# Antibody mutations against a MoaD/ThiS family protein

The target is a bacterial MoaD/ThiS family protein.

Target sequence: MNVKIKLFQDYKQYHDTPEYELELPAGTTAGEIVRQLGIKGPELAYLILILKGKRVYEEYVLQDGDELVFAAPIGGG

Starting antibody Fv, with heavy (HC) and light (LC) chains each numbered sequentially: VH: EVKLVESGGGLVAPGGSLKLSCAASGFSLSVSVMSWVRQTPEKRLEWVAYILGLTGKKYYPDTVKGRFTISRDNAKNTLYLQMSSLKSEDTAIYYCIRDTWTSSYWGQGTTLTVSS VL: DVLMTQTPLSLPVSLGDQASISCRSSQTLLYGKGKALLEWYLQKPGQSPKLLIYRASNRASGVPDRFSGSGSGTDFTLKISRVEAEDLGVYYCFQDYDYPLTFGGGTKLEIK

Here is the predicted structure of the unmutated complex.
């Protein structure tokens, strides 16, 4: 299956381009992508995974055509 | 069925070099997080190398950085650990490990002895 | 470095007893509310380590439900509700929270 990954803010450091596509085995979870990017606990603690404008969590099973966004909360001004 | 078979261990003099291999089957190495962990004669477990499947980024603790190199050959589905400037402290059983978000598979290990 | 301290070093038990093994980390392993990057392994005599518990409280595939993991950000416990002979060996905790990745020193579960 094919999934698009979009990295925002400090998460851009984990890949050469901030947007890219992956071909993944069926049943791959969002948590597996987090692990494969090497995001560690300090930055994982602030990570928000977004799909179709809503937050998802590491147990979410990716579907063909999904666009998974990696972002952090931005504090007020 | 996931299988990991380490090989290439042996007896090496201090300052020497050795390359360990890990033949993998039942999964694709190219999309897997792979590690080497060693177990000392005192039974301590120590992480020594980590390679990310998607990016190929590599990580090492300071104790082996500059002396050990993790690598893979995706065509042969084989993981490697190149070791140089070996010290007596490197004497251990070396395990090849495949990690996922929900699992961890360890090979049977291969033994390195560094002795004069 | 994240130090992982296990107690006790040796835990003598009788078969059928409940056993409890402790692991303390030198810093938080939380990556979310109630979520921690802490694993438990069992190494039986003559074998390589095998995963028992991942992310503090989730049993790995094929692990009996007599094993349970719990804990807060720095204090973690592995419990075995009724020890069987196949549970004997050395138990290790492990953190995958920050580099370098580190193991606890081990707890040997053995018969009295």

All structures and binding changes here are computed predictions, not experimental observations.

## HC threonine 55 to alanine and lysine 57 to isoleucine; LC tyrosine 31 to histidine and tyrosine 99 to glutamate

If these mutations go ahead, the parent sequence, here the starting design, is predicted to remain by far the better binder. In the parent, HC Lys57 hydrogen-bonds to the target's Gln13 backbone, LC Tyr31 touches target Leu44 and hydrogen-bonds to target Glu58, and LC Tyr99 rests on target Lys40. The mutant cannot be placed reliably, so the cause stays open.

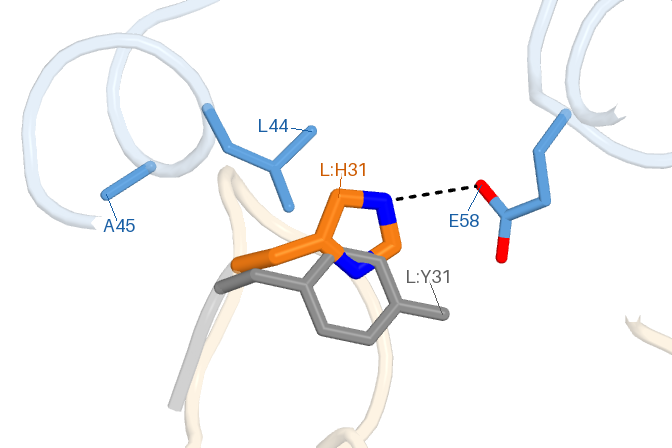
LC tyrosine 31 to histidine near target Leu44, Ala45 and Glu58, with the old side chain gray, the new one orange and the target blue. Throughout, dashed lines are the polar contacts of just the one model drawn; the description keeps to bonds found in a majority of the models.

## LC tyrosine 31 to histidine, aspartate 96 to glutamate and tyrosine 99 to aspartate

Within the binder, these changes decrease predicted affinity. LC His31 preserves tyrosine's contacts, and LC Asp99 still touches target Lys40. However, LC Asp96 forms salt bridges with target Arg35 and Lys40, whereas the longer glutamate pairs only with the arginine. The same charge at a different reach may fit less well.

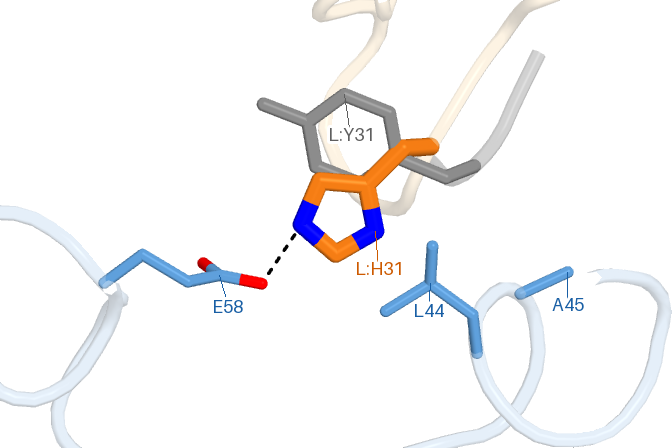
LC tyrosine 31 to histidine beside target Leu44, Ala45 and Glu58.

## HC tyrosine 50 to alanine and threonine 55 to asparagine; LC lysine 35 to isoleucine and leucine 37 to phenylalanine

According to the prediction, this mutant binds worse than the parent sequence. HC Asn55 gains hydrogen bonds to the target backbone at Tyr14 and Leu37, and LC Phe37 settles against target Leu44. But HC Ala50 loses touch with the target, and LC Ile35 cannot make lysine's salt bridge to target Glu58. These losses may outweigh the gains.

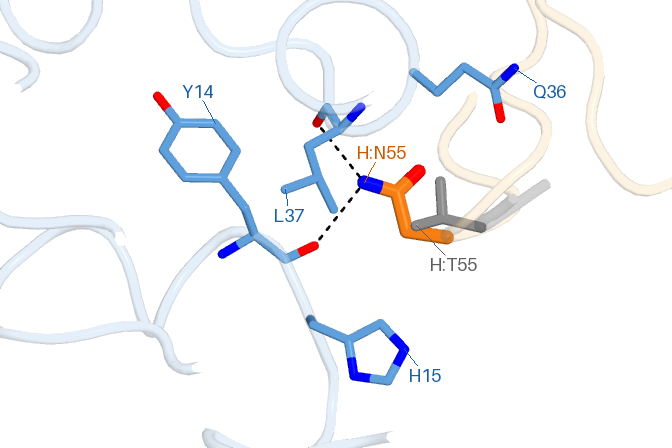
HC threonine 55 to asparagine beside target Tyr14, His15, Gln36 and Leu37.

## HC leucine 54 to isoleucine and lysine 57 to valine; LC tyrosine 97 to serine and aspartate 98 to glutamate

The predicted affinity conferred by these mutations trails that of the parent sequence. HC Ile54 stays against target Leu22 and Gln36, and LC position 98 remains peripheral. The likelier costs are the shorter side chains: HC Val57 loses the hydrogen bond to target Gln13, and LC Ser97 keeps its backbone bond to target Gly41 but gives up the ring's packing against target Gly41 and Pro42.

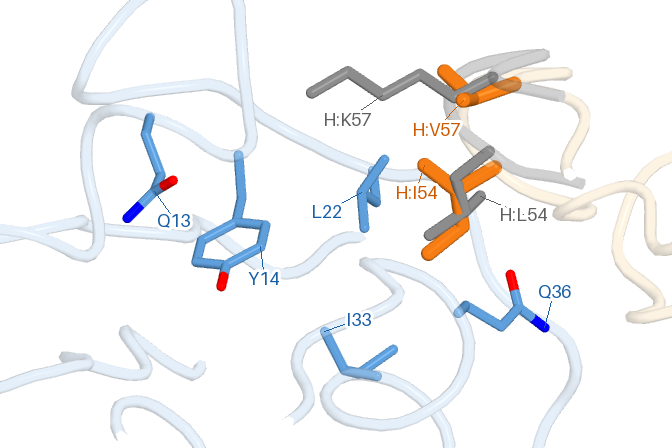
HC leucine 54 to isoleucine and lysine 57 to valine near target Gln13, Tyr14, Leu22 and Gln36.

## HC aspartate 99 to tyrosine and tryptophan 101 to asparagine; LC tyrosine 99 to aspartate

Together, these changes are roughly neutral for predicted binding. HC Asn101 loses tryptophan's contact with target Arg35 and Glu58, but HC Tyr99 now leans on that arginine and LC Arg55 pairs with that glutamate. Similarly, LC Asp99 takes over the salt bridge to target Lys40 from LC Asp96. The contacts appear to be redistributed, and the parent is retained.

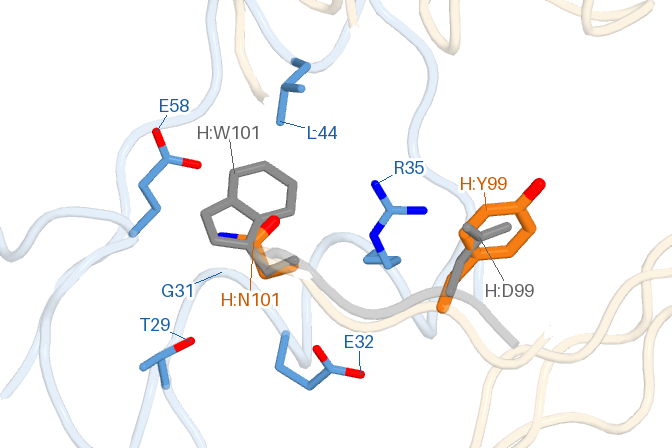
HC tryptophan 101 to asparagine and aspartate 99 to tyrosine near target Gly31, Glu32, Arg35 and Glu58.

## HC tryptophan 101 to leucine; LC tyrosine 31 to methionine and aspartate 96 to glycine

With these mutations, the parent sequence is expected to be much the better binder. They remove the aromatic rings that cover target Gly31, Arg35, Leu44 and Glu58, along with the carboxylate bridging target Arg35 and Lys40. No dependable complex emerges, perhaps because so many anchors go at once.

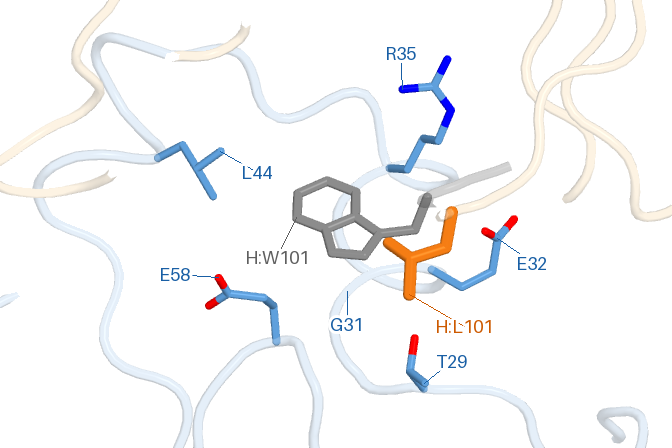
HC tryptophan 101 to leucine, overlaid on the parent's pose near target Gly31, Glu32, Arg35 and Glu58.

## HC threonine 100 to isoleucine; LC tyrosine 99 to tryptophan and leucine 101 to phenylalanine

These changes sharply decrease the binder's predicted affinity. In the parent, HC Thr100 grazes target Glu32 and Arg35, while both LC residues lie by target Lys40. Every replacement is larger, so crowding is plausible, but the mutant's placement is too uncertain to show it.

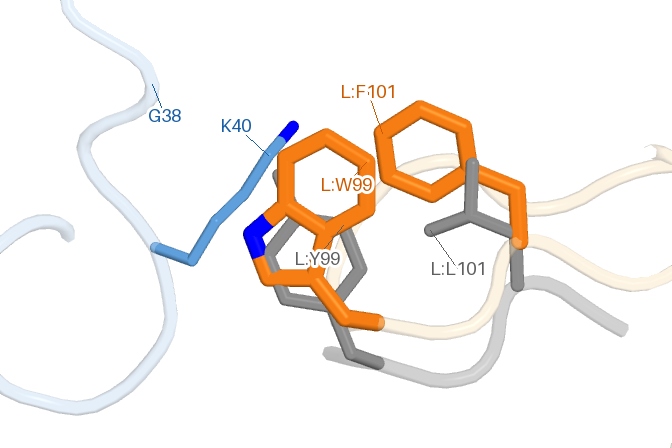
LC tyrosine 99 to tryptophan and leucine 101 to phenylalanine near target Gly38 and Lys40.

## HC leucine 54 to tryptophan; LC tyrosine 97 to aspartate

According to the prediction, this mutant binds about as well as the parent sequence, which is kept. HC Trp54 extends leucine's hydrophobic contact to target Leu24 and Ile33. Meanwhile, LC Asp97 retains only the backbone bond to target Gly41, and LC Tyr31 and Lys35 lose their polar links to target Glu58. Gains and losses seem to cancel.

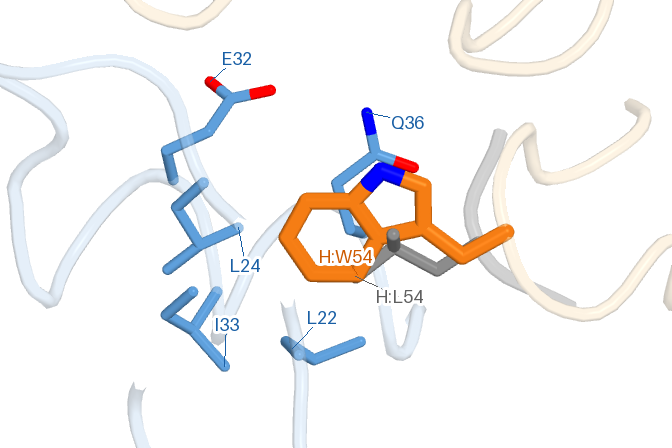
HC leucine 54 to tryptophan among target Leu22, Leu24, Ile33 and Gln36.

## LC tyrosine 31 to aspartate and tyrosine 97 to serine

The computed affinity of this pair falls below that of the parent sequence. LC Asp31 puts a negative charge beside target Glu58, where tyrosine offers a hydrogen bond, and the salt bridge from LC Lys35 disappears. LC Ser97 again forfeits the ring's packing. A new bridge from LC Lys33 to target Glu59 apparently cannot offset the repulsion and lost surface.

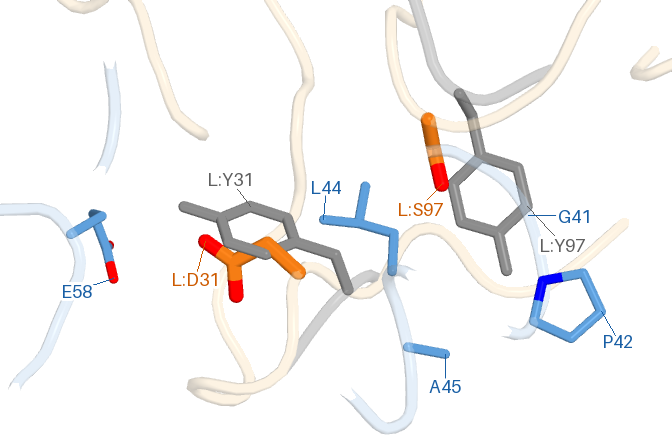
LC tyrosine 97 to serine and tyrosine 31 to aspartate near target Gly41, Pro42, Leu44 and Glu58.

## HC valine 31 to threonine; LC aspartate 98 to asparagine and tyrosine 99 to proline

These changes help predicted binding, and the mutant becomes the parent sequence. HC Thr31 keeps the backbone bond to target Gln36, LC Asn98 skims target Gly41, and LC Pro99 replaces tyrosine against target Lys40. Nearby, HC Tyr50 closes on that lysine, LC Asp96 adds a backbone bond to it, and LC Tyr97 adds a hydrogen bond to target Gly41. Proline may favor a better-fitting loop shape, though its contribution is not isolated.

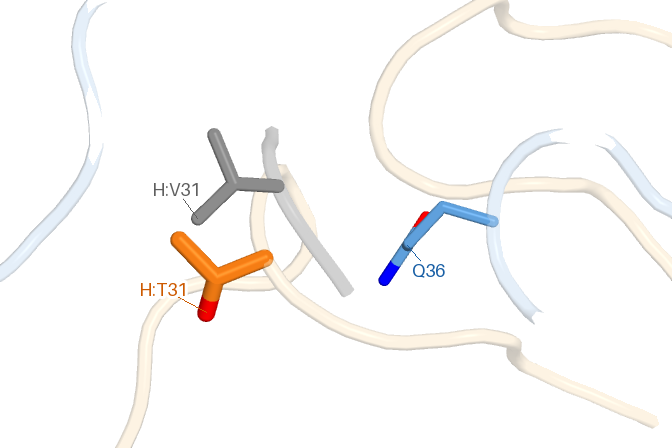
HC valine 31 to threonine beside target Gln36.

## HC glycine 53 to aspartate, tyrosine 59 to isoleucine and aspartate 99 to phenylalanine; LC aspartate 96 to tyrosine

If these mutations are made, the parent sequence is predicted to stay far ahead. The HC positions have little or no target contact in the parent, whereas LC Asp96 pairs with target Arg35 and Lys40. Removing acids near these basic residues while adding bulky rings could be costly, but there is no trustworthy mutant complex to inspect.

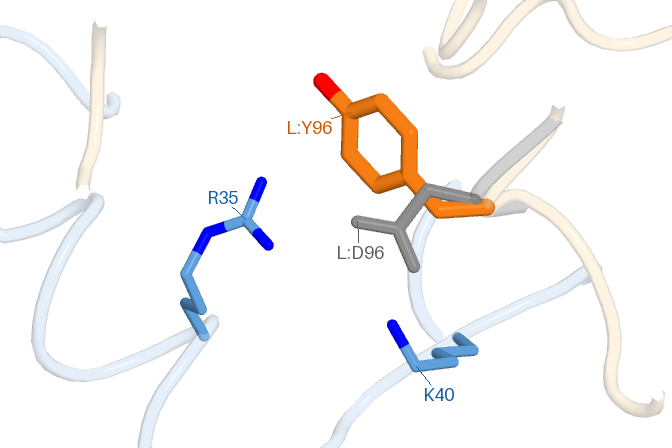
LC aspartate 96 to tyrosine, overlaid on the parent's pose near target Arg35 and Lys40.

## HC tyrosine 50 to leucine and leucine 52 to glycine; LC leucine 37 to aspartate and aspartate 96 to asparagine

Within the binder, these changes increase predicted affinity, and all are carried forward. LC Asp37 trades contact with target Leu44 for a salt bridge to target Arg35. LC Asn96 gives up its salt bridges but hydrogen-bonds to target Lys40, so the charge facing the arginine has effectively moved.

HC Leu50 and Gly52 touch the target less than their predecessors, yet HC Gly53 gains a backbone-to-backbone bond with target Gln36, and HC Leu54 reaches target His15 and Tyr20. Removing bulk may let this loop settle closer.

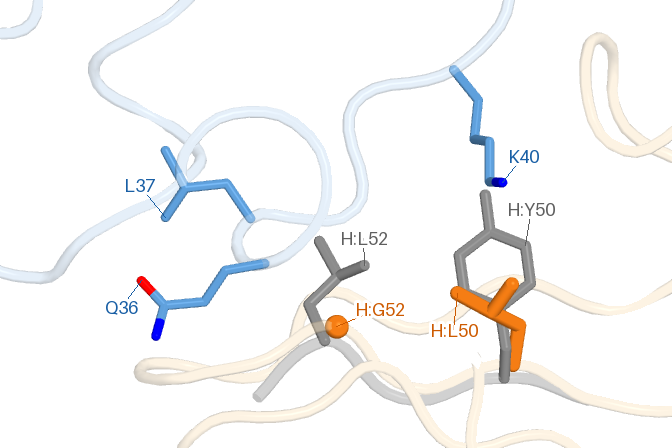
HC leucine 52 to glycine and tyrosine 50 to leucine near target Gln36, Leu37 and Lys40, with the old binder overlaid on the new pose.

## HC threonine 100 to valine; LC tyrosine 31 to glutamate

According to the prediction, this mutant binds much worse than the parent sequence and has no well-defined position on the target. In the parent, HC Thr100 bonds to target Arg35 through its backbone, which valine could also do. LC Tyr31 covers target Leu44 and Ala45, and an acid seems ill suited to this nonpolar patch near target Glu58.

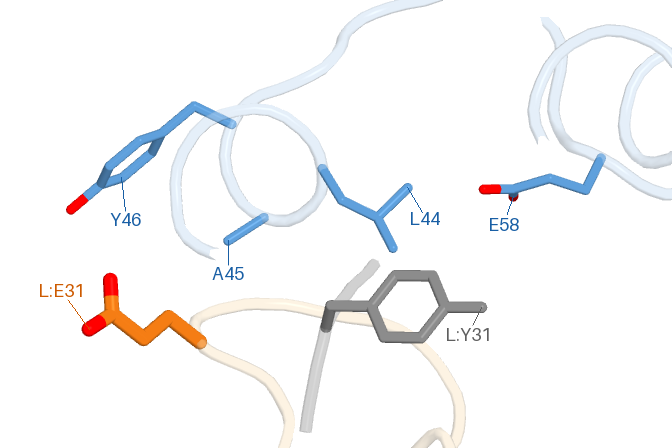
LC tyrosine 31 to glutamate, overlaid on the parent's pose near target Leu44, Ala45 and Glu58.

## HC serine 28 to threonine and lysine 58 to isoleucine

The predicted affinity conferred by this pair exceeds that of the parent sequence, and both mutations are kept. Neither position touches the target consistently, before or after, so the contacts do not explain the gain.

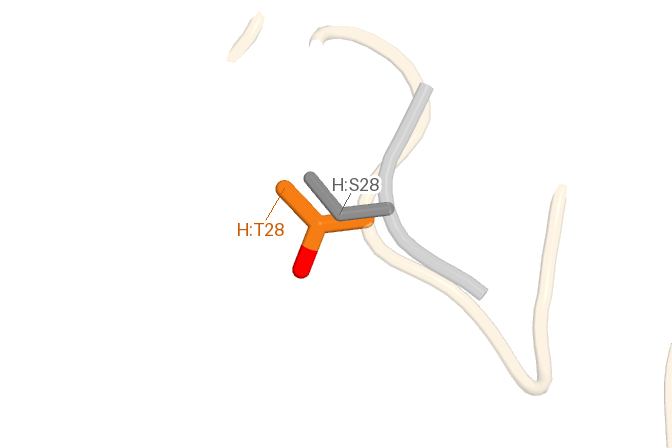
HC serine 28 to threonine, with no target residue close enough to draw.

## HC lysine 57 to serine; LC tyrosine 31 to aspartate, tyrosine 97 to aspartate and asparagine 98 to phenylalanine

These changes greatly hurt predicted binding. HC Ser57 still touches target Tyr14 but loses lysine's hydrogen bond to target Gln13 and salt bridge to target Glu43. LC Phe98 preserves contact with target Gly41, but both new aspartates abandon target Leu44, and LC Lys35 leaves target Glu58. Added negative charge and lost aromatic surface probably both count against the mutant.

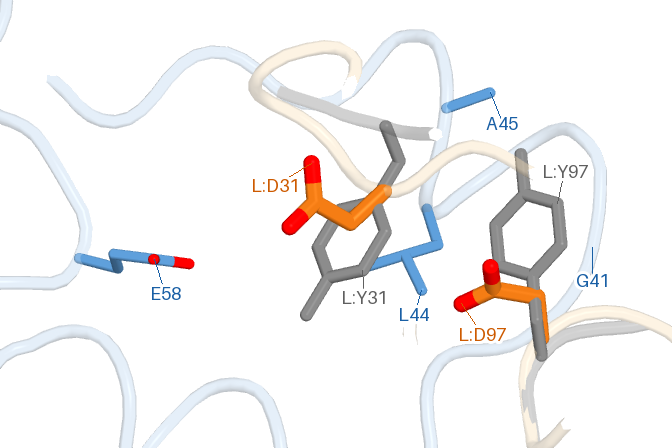
LC tyrosines 97 and 31 to aspartate near target Gly41, Leu44, Ala45 and Glu58.

## HC glycine 52 to isoleucine; LC aspartate 37 to glutamine

If this pair goes ahead, the parent sequence is expected to bind far better than the mutant. LC Gln37 touches target Leu44 but reduces the salt bridge with target Arg35 to a hydrogen bond. HC Ile52 presses against target Leu37 and Gly38, while HC Thr31 and Gly53 lose their backbone bonds to target Gln36. The added side chain may prop the loop away.

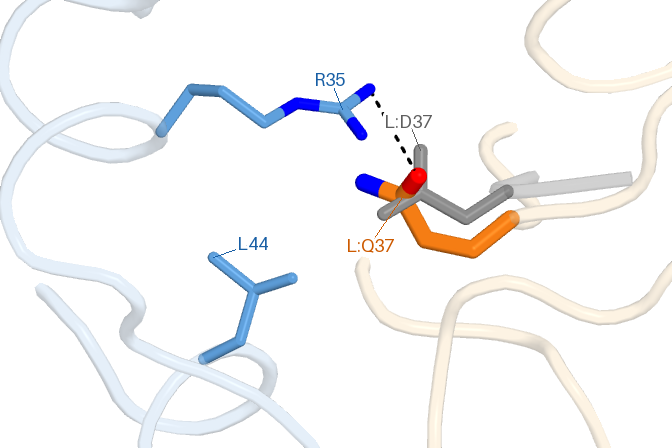
LC aspartate 37 to glutamine beside target Arg35 and Leu44.

## HC glycine 52 to leucine, glycine 53 to asparagine and tryptophan 101 to valine

These changes steeply decrease the binder's predicted affinity, and no reliable complex is obtained. In the parent, the glycines lie by target Gln36, and HC Trp101 spans target Gly31, Glu32, Arg35 and Glu58. The mutant plausibly adds bulk where the approach is close and removes it where broad coverage is useful.

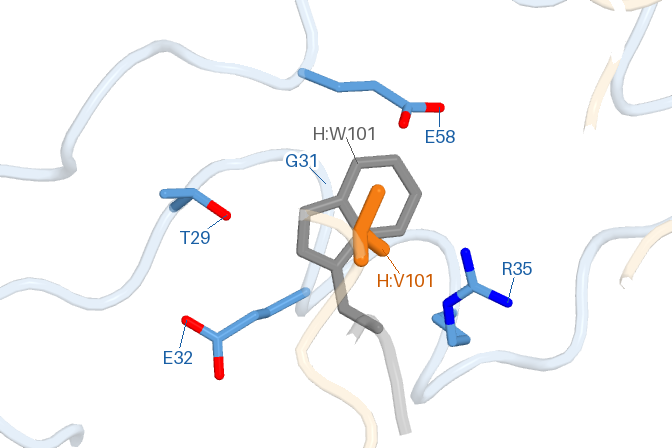
HC tryptophan 101 to valine near target Gly31, Glu32, Arg35 and Glu58.

## HC aspartate 99 to asparagine; LC lysine 35 to leucine, asparagine 96 to aspartate and proline 99 to tryptophan

According to the prediction, this mutant binds far worse than the parent sequence. LC Asp96 regains salt bridges to target Arg35 and Lys40, and LC Trp99 still touches that lysine. However, HC Asn99 loses the bridge to target Arg35, and LC Leu35 loses those to target Glu58 and Glu59. HC Gly53 and Leu54 also shed contacts, suggesting a less favorable fit overall.

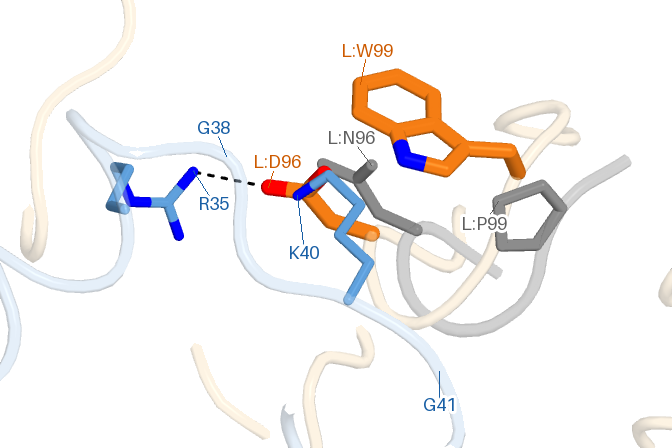
LC asparagine 96 to aspartate and proline 99 to tryptophan near target Arg35, Gly38, Lys40 and Gly41.

## The final design and what the target asks of a binder

The best design is the mutant that adds HC Thr28 and Ile58 to the earlier accepted mutations. It is predicted to bind far better than the start, with a confidently modelled interface.

Final sequence: VH: EVKLVESGGGLVAPGGSLKLSCAASGFTLSTSVMSWVRQTPEKRLEWVALIGGLTGKIYYPDTVKGRFTISRDNAKNTLYLQMSSLKSEDTAIYYCIRDTWTSSYWGQGTTLTVSS VL: DVLMTQTPLSLPVSLGDQASISCRSSQTLLYGKGKADLEWYLQKPGQSPKLLIYRASNRASGVPDRFSGSGSGTDFTLKISRVEAEDLGVYYCFQNYNPPLTFGGGTKLEIK

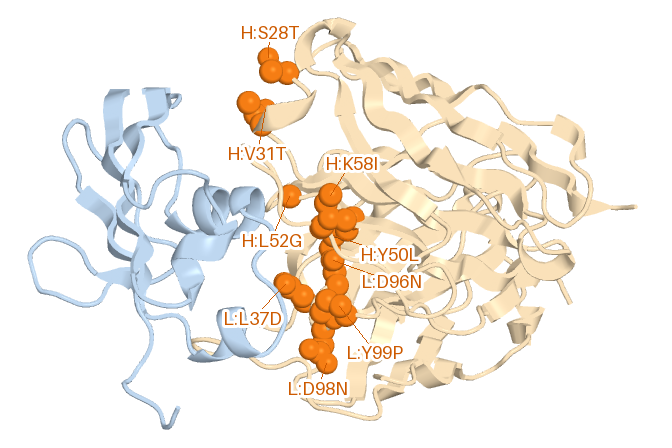
The final complex, with the target pale blue, the binder pale orange and side chains that differ from the start as orange spheres.

Because mutations always come in groups, preferences at single positions are inferences. The predictions favor complementary charge: HC Asp99, LC Asp37 and LC Glu39 around target Arg35, LC Lys35 facing target Glu58 and Glu59, and HC Lys57 by target Gln13 and Glu43. At target Lys40, neutral LC Asn96 and compact LC Pro99 suffice.

They also favor glycines at HC positions 52 and 53, which appear to allow backbone bonding to target Gln36, and a hydrophobic side chain at HC position 54 against target Leu22. LC Tyr31 and Tyr97 suit the surface formed by target Gly41, Leu44 and Ala45. HC Trp101 covers the region around target Arg35, although asparagine is tolerated there when neighbors take over its contacts.

The predictions argue against acids at LC position 31, tryptophan at LC position 99, added bulk at HC positions 52 and 53, and replacing HC Thr100, HC Lys57 or LC Lys35 with nonpolar residues.